The target was a lipocalin/cytosolic fatty-acid binding domain-containing protein from Papilionoidea, possibly a single domain of it: MYKNMVILFLFKIVQSQILQFGNCSNITTMDYFQIDKFLGKWYVIEQYPVWYEEDGHCAFKVFELCERRVRIQSGYVKDKIQYIVTVNSTYYSGDDAIFEIEKNNIDPVGVPLSVITTDYANYSLLYGCRVNENLQLKYMTAWILSRSLTLSPDILETAYRELNAIPDASSGYLQTVDHNESKCAYQWTAEIHAVNTSTND

The starting nanobody, numbered sequentially along its chain, was: QLQLVETGGGLVKPGGSLRLSCVVSGFPVLFYFMAWVRQAPGKELEWVSSIFDAFDAAYYEDSVKGRFTISTDNAKNTLYLQMSSLKPEDTAVYYCARDAFPLFNGKYWGQGTQVTVSS

Backbone model:
Amino acid sequence: MYKNMVILFLFKIVQSQILQFGNCSNITTMDYFQIDKFLGKWYVIEQYPVWYEEDGHCAFKVFELCERRVRIQSGYVKDKIQYIVTVNSTYYSGDDAIFEIEKNNIDPVGVPLSVITTDYANYSLLYGCRVNENLQLKYMTAWILSRSLTLSPDILETAYRELNAIPDASSGYLQTVDHNESKCAYQWTAEIHAVNTSTND
Amino acid sequence: QLQLVETGGGLVKPGGSLRLSCVVSGFPVLFYFMAWVRQAPGKELEWVSSIFDAFDAAYYEDSVKGRFTISTDNAKNTLYLQMSSLKPEDTAVYYCARDAFPLFNGKYWGQGTQVTVSS
Repeated sequence: MYKNMVILFLFKIVQSQILQFGNCSNITTMDYFQIDKFLGKWYVIEQYPVWYEEDGHCAFKVFELCERRVRIQSGYVKDKIQYIVTVNSTYYSGDDAIFEIEKNNIDPVGVPLSVITTDYANYSLLYGCRVNENLQLKYMTAWILSRSLTLSPDILETAYRELNAIPDASSGYLQTVDHNESKCAYQWTAEIHAVNTSTND
Repeated sequence: QLQLVETGGGLVKPGGSLRLSCVVSGFPVLFYFMAWVRQAPGKELEWVSSIFDAFDAAYYEDSVKGRFTISTDNAKNTLYLQMSSLKPEDTAVYYCARDAFPLFNGKYWGQGTQVTVSS
């Protein structure tokens, strides 16, 4: 009995992603979300691990409205190269603050992004969860975003409390993003556009 | 001590079939984004197919859609690429990798297996 539980627990700890057994909890998103105030550039202060950003620094996100789609650019710097990964999402104005991510060859799970809270001008807390019901395996994502390269300790502590209030979520899974000037310097930009199965049929 | 070992390459006539295998040790393939990548003589690396089996997600480059099938066997911790309707353009060294796409900068991939499609 304990041997199987210990193996699964240790496996989860060493992964570069947050995978857990169990279902996703219901998520309460921000009321009266104003997409027009949310758009633009956000620096990532802390996040759950993202597999394609391993060993990267200076992570940021840009949200752009293109017709009925929100284009999400995730940027980071590794070895003097700035990588820009672009994915599409669907957002319906007036609905819950959720970006539905199209599964693609970069984000194969397509975890929806829920805006838990934002003041639009300083910080945002995003969280997402998607489950494979047959395996009872869930993939969790989270971001603490800031309009600036830093975030005050008081705001950061508030974001931790908000994240920890979500069942099974934890601020303990967050990794700090390094925005040191020397690590953010780059000579080249690599732009990668995600491809999904629905587009290629 | 992570290890990926490709096998199953060879010489085949156009229209033929091959199944590539990648035996993995050190991590469970079910829980990672696994890929096949190829390099034709004198060309850059090209992504072929990817799978994240735990979430039933499989993706293919346009030129191989309908001809190639990526899969895993969790019990054997093995990644497969079933190739059919092979064309001379499919001639390449094929590598399996973890986390290789989009930038081919993954830390773990195998030595590769040669596939040659010729009359």

All structures, and every change's effect on binding, were computed rather than measured.

The first candidate changed the binder's asparagine 105 to proline, in CDR3, and ranked higher, becoming the parent for the next change. Asn105 had only grazed target Lys78, and proline made no lasting contact. Its neighbor Phe104, however, gained contacts with target Trp51 and Tyr52, so the rigid proline may have helped by shaping the loop.

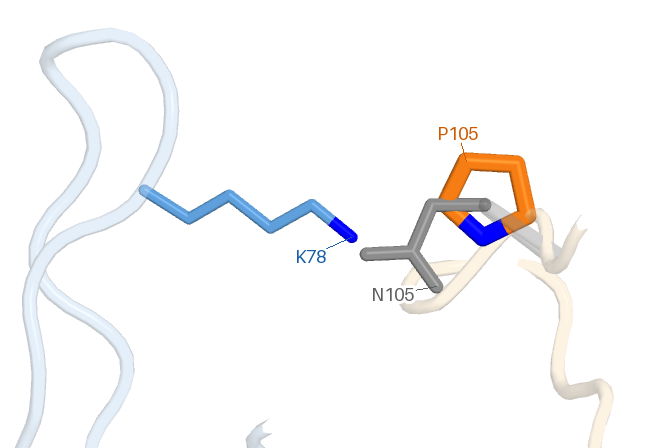
Asparagine 105 to proline near target Lys78, with the old side chain gray, the new one orange and the target blue. Dashes in these pictures mark polar contacts in a single prediction; a bond that most other predictions lack is treated as absent in the text.

Changing tyrosine 59 to phenylalanine, in CDR2, was predicted to stabilize the complex and was kept. The ring still lay against target Lys103, Asn104, Asn105 and Pro108, but lost its hydrogen bond to the Pro108 backbone. Perhaps that bond had not repaid the cost of taking a hydroxyl out of water.

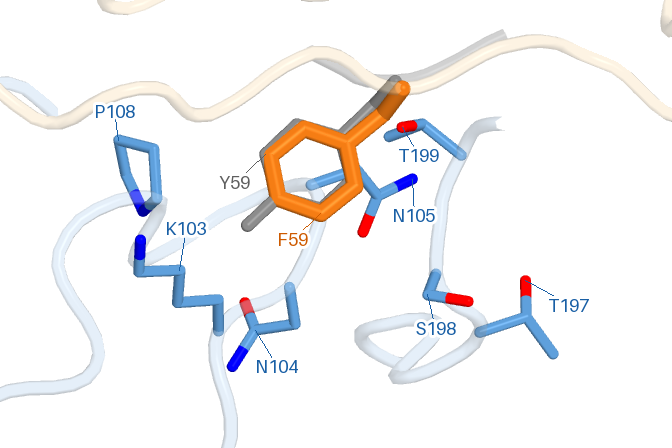
Tyrosine 59 to phenylalanine beside target Lys103, Asn104, Asn105 and Pro108.

Alanine 57 to leucine, also in CDR2, ranked far lower than the parent. Leucine reached beyond target Pro108 to Val109, but the binder shifted, and its Phe33 and framework Trp47 lost touch with target Asn105. There seemed to be little room for extra bulk.

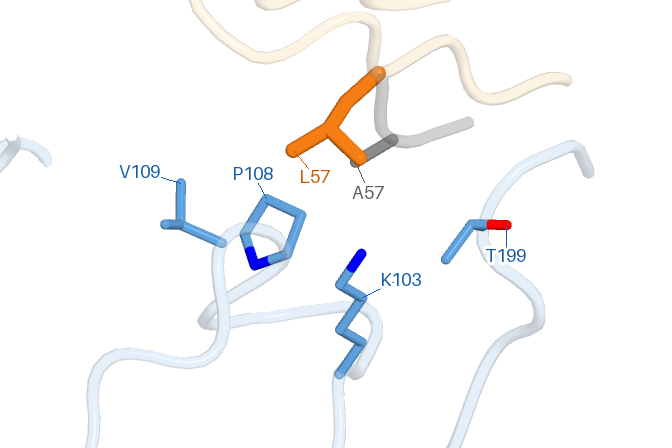
Alanine 57 to leucine near target Pro108 and Val109.

With phenylalanine 59 changed to histidine, predicted binding was much weaker. Phenylalanine had rested along the target loop from Lys103 to Pro108, whereas this candidate could not be placed reliably. A smaller, more polar ring may have suited that surface poorly.

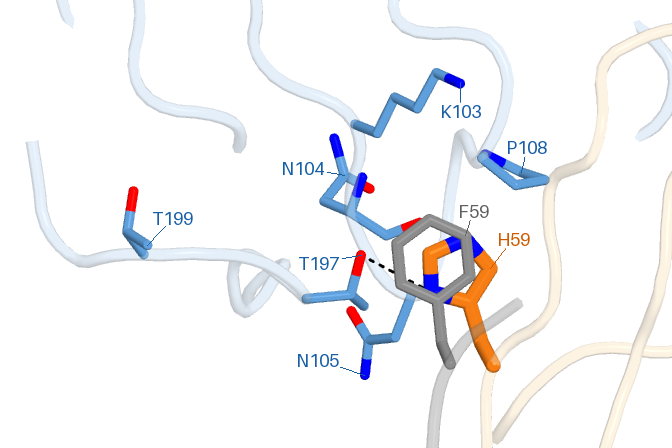
Phenylalanine 59 to histidine with target Lys103, Asn104, Asn105 and Pro108.

In CDR1, tyrosine 32 to histidine left the ranking about the same, and the parent stayed. Tyrosine had leaned on target Gln17, while histidine only brushed Ser16 and Gln17, suggesting that this contact contributed little.

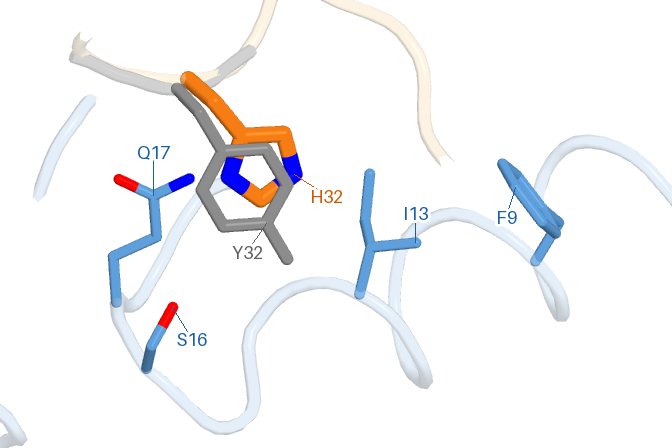
Tyrosine 32 to histidine near target Ser16 and Gln17.

Phenylalanine 52 to methionine, in CDR2, gave a poorer predicted binder. Methionine kept contact with target Pro108 and Val109 but not Tyr139, and binder Phe55 came away from target Leu19 and Leu137. Contacts gained elsewhere did not compensate. A rigid ring probably organized this patch better than a flexible chain.

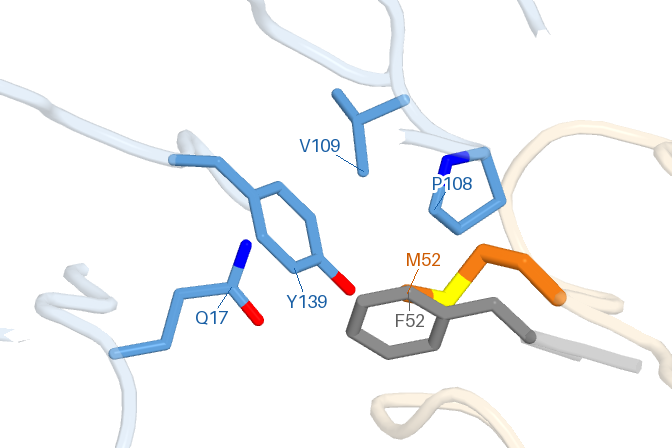
Phenylalanine 52 to methionine beside target Pro108, Val109 and Tyr139.

The next candidate, tyrosine 32 to phenylalanine, ranked roughly level with the parent and was not adopted. The ring exchanged target Gln17 for the nonpolar Ile13 and Val14. This position appeared indifferent to which of these partners it had.

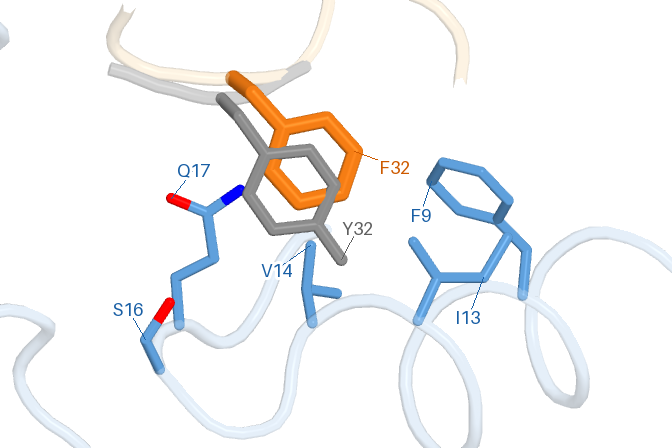
Tyrosine 32 to phenylalanine near target Ile13, Val14 and Gln17.

Changing aspartate 99 to alanine, in CDR3, was predicted to destabilize the complex. Both residues touched target Trp51, but binder Lys107 lost its salt bridge to target Asp55, and binder Phe104 left target Tyr83. The cost may therefore have been indirect, through the arrangement of CDR3.

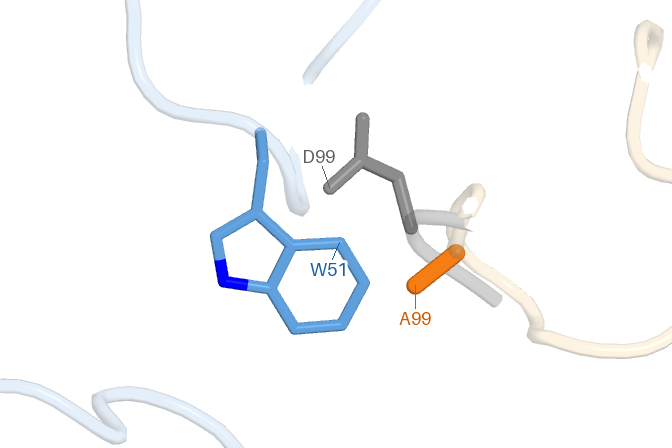
Aspartate 99 to alanine beside target Trp51.

Phenylalanine 33 to proline, in CDR1, made the nanobody far less likely to bind, by the model. The aromatic ring had spanned target Trp51, Asn105, Ile106 and Pro108, while proline reached only Trp51. Losing this bridge between target loops was a likely cause, though proline may also have strained the backbone.

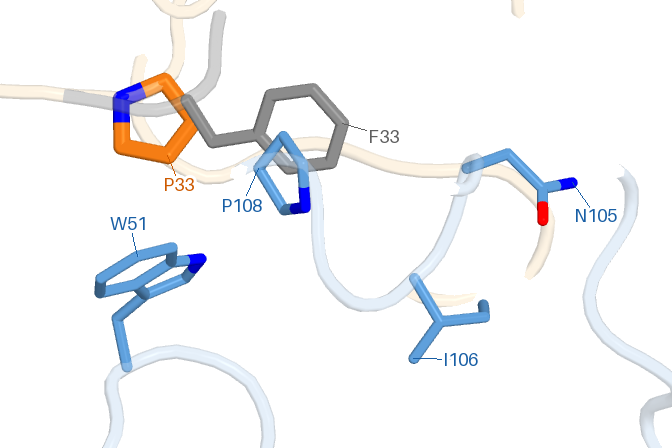
Phenylalanine 33 to proline among target Trp51, Asn105, Ile106 and Pro108.

Phenylalanine 33 to tyrosine strengthened predicted binding, and this candidate became the parent. The ring gave up target Ile106 but kept Trp51, Asn105 and Pro108, and the residue now formed a hydrogen bond to the target's Asn105 backbone. The added hydroxyl apparently found a well-placed partner while the ring still bridged the loops.

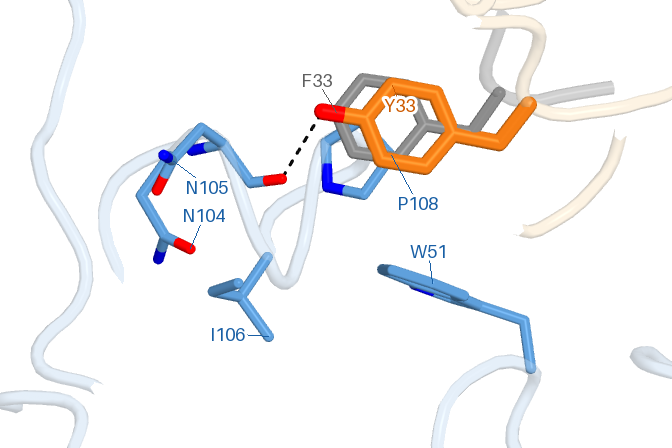
Phenylalanine 33 to tyrosine among target Trp51, Asn105, Ile106 and Pro108.

Back in CDR2, phenylalanine 55 to isoleucine ranked far lower. Phe55 had nestled among target Leu19, Val109, Val131, Asn132, Leu137, Lys138 and Tyr139, and with isoleucine the model found no dependable binding arrangement. A shorter, branched side chain probably could not fill this largely nonpolar pocket.

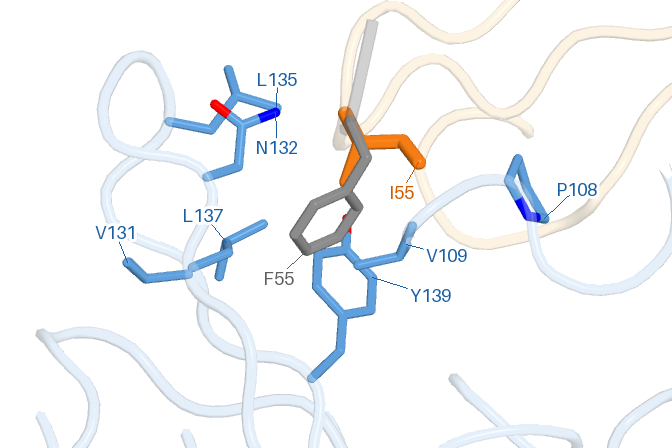
Phenylalanine 55 to isoleucine with target Val109, Val131, Leu137 and Tyr139.

Phenylalanine 55 to methionine also produced a much poorer predicted binder. Its placement was too uncertain to say which of the ring's contacts survived. Since neither a branched nor a flexible hydrophobic residue could substitute, the pocket seemed to favor a broad, flat ring.

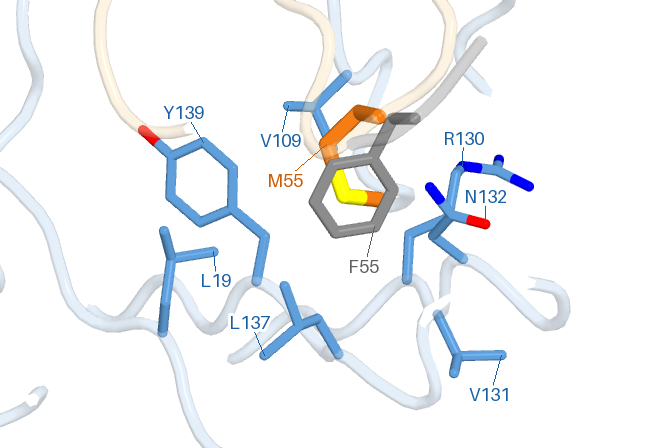
Phenylalanine 55 to methionine with target Leu19, Val109, Val131 and Tyr139.

Changing phenylalanine 59 to tyrosine, the starting residue, was predicted to destabilize the complex greatly. The binder shifted, and the ring kept target Asn105 and Thr197 but lost Lys103, Asn104 and Pro108. Binder Tyr33 and Trp47 also stopped resting against target Asn105. As in the earlier comparison, a hydroxyl seemed unwelcome here, and this time its old hydrogen bond did not form.

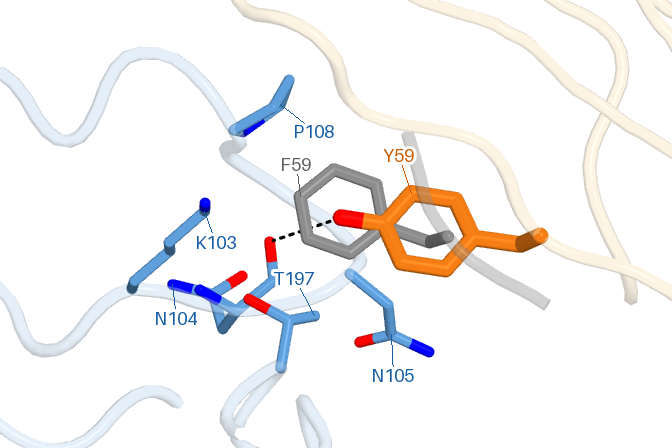
Phenylalanine 59 to tyrosine beside target Lys103, Asn104, Asn105, Pro108 and Thr197.

Aspartate 99 to asparagine left predicted binding essentially unchanged, so the parent was retained. Asparagine stayed against target Trp51 but lacked the hydrogen bond to target Ser16 that aspartate made in this parent. Taken with the alanine result, this suggested that size or polarity mattered more than charge.

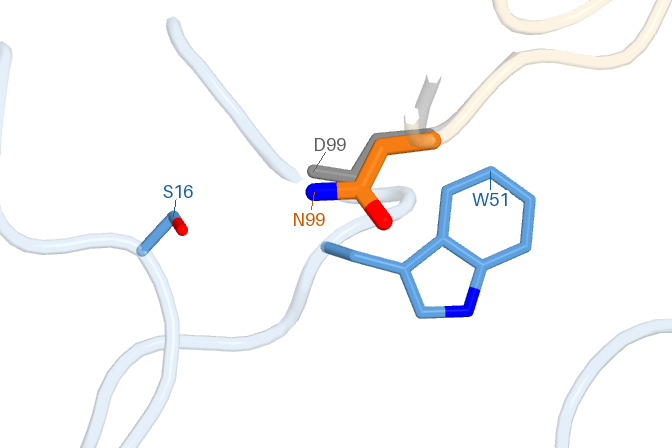
Aspartate 99 to asparagine near target Ser16 and Trp51.

The candidate changing tyrosine 33 to glutamate ranked far lower. Glutamate still touched target Trp51 and Pro108 but lost Asn105, hydrogen bond included, and binder Phe104 parted from target Trp51 and Tyr52. A charged, flexible chain was probably a poor match for the nonpolar rings around it.

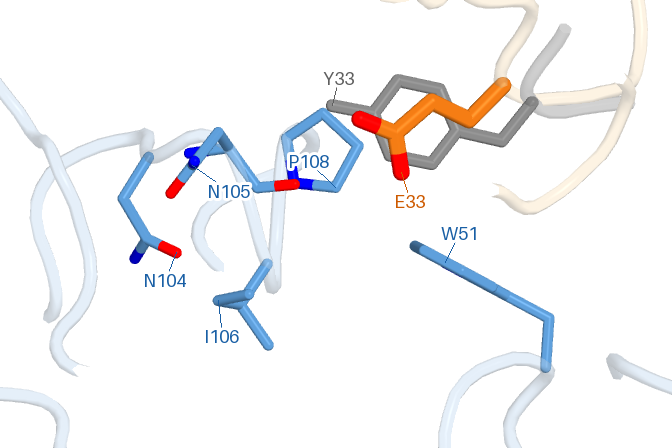
Tyrosine 33 to glutamate among target Trp51, Asn105 and Pro108.

Alanine 54 to tryptophan, in CDR2, made binding much less likely, by the model. Alanine had formed a backbone hydrogen bond with target Asn132, and no trustworthy complex emerged with tryptophan. The large ring may have crowded the loop carrying binder Phe55, though there were no reliable contacts to confirm it.

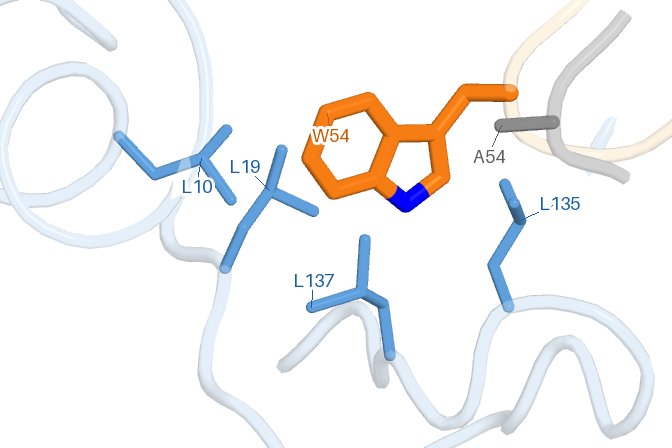
Alanine 54 to tryptophan with target Leu10, Leu19, Leu135 and Leu137.

After a change of phenylalanine 59 to valine, predicted binding was far weaker. Valine held on to target Asn105 and Pro108 but lost Lys103, Asn104 and Thr197. The binder moved, and its Tyr33 no longer hydrogen-bonded to the target. Being nonpolar was apparently not enough without the ring's reach.

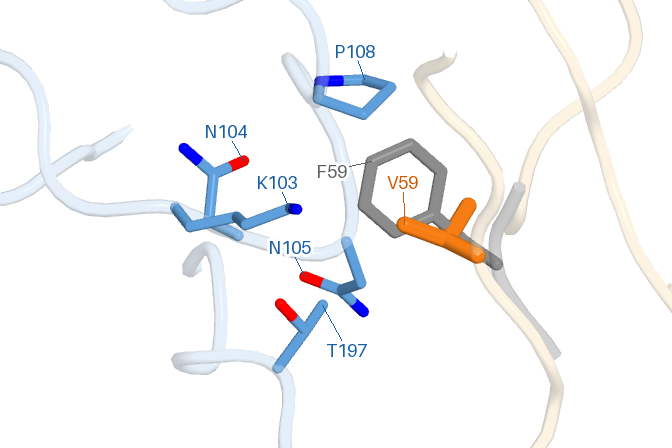
Phenylalanine 59 to valine beside target Lys103, Asn104, Asn105, Pro108 and Thr197.

Tyrosine 33 to tryptophan ranked far lower than the parent. Tryptophan retained target Trp51 and Pro108 but neither touched Asn105 nor bonded to its backbone, and binder Phe55 lost target Leu19 and Leu137. The larger ring seemed to disturb the fit beyond its own site.

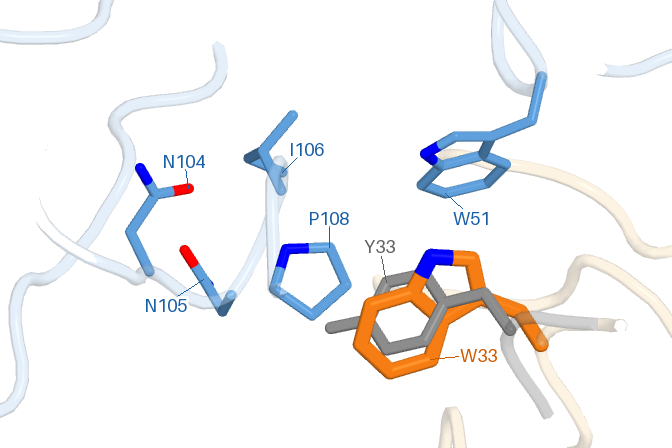
Tyrosine 33 to tryptophan among target Trp51, Asn105 and Pro108.

The best design overall combined asparagine 105 to proline, tyrosine 59 to phenylalanine and phenylalanine 33 to tyrosine. It ranked far higher than the start, and its interface was predicted with moderate confidence.

Its sequence was: QLQLVETGGGLVKPGGSLRLSCVVSGFPVLFYYMAWVRQAPGKELEWVSSIFDAFDAAFYEDSVKGRFTISTDNAKNTLYLQMSSLKPEDTAVYYCARDAFPLFPGKYWGQGTQVTVSS

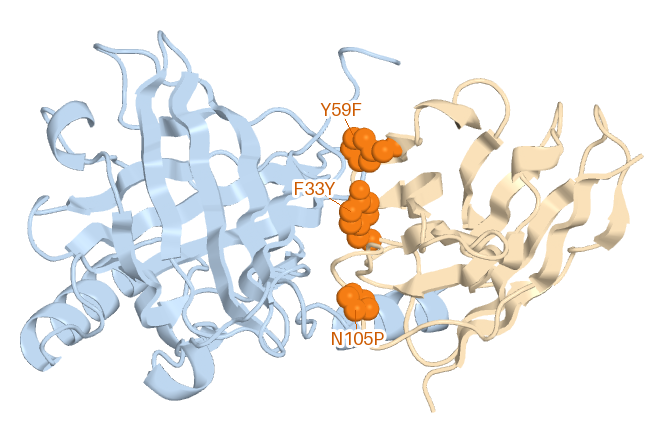
The final complex, with the target pale blue, the binder pale orange and the side chains that differ from the start as orange spheres.

Against this target, the predictions favored aromatic residues closely matched to their sites. On the binder, position 55 did best with phenylalanine in the pocket lined by target Leu19, Val109, Leu137 and Tyr139, supported by another phenylalanine at 52. Along the target loop from Lys103 to Pro108, the preference was for phenylalanine at 59 but tyrosine at 33, where it could hydrogen-bond to the target backbone. In CDR3, the model favored proline at 105, with binder Phe104 against target Trp51 and Tyr52, and either aspartate or asparagine at 99. Position 32 accepted each ring tried.

The changes to avoid, by the same predictions, were bulky replacements for the alanines at 54 and 57, loss of the aromatic ring at 33, 52, 55 or 59, and alanine at 99. Even another ring was disfavored when its size or polarity differed, as with tryptophan at 33 and histidine or tyrosine at 59.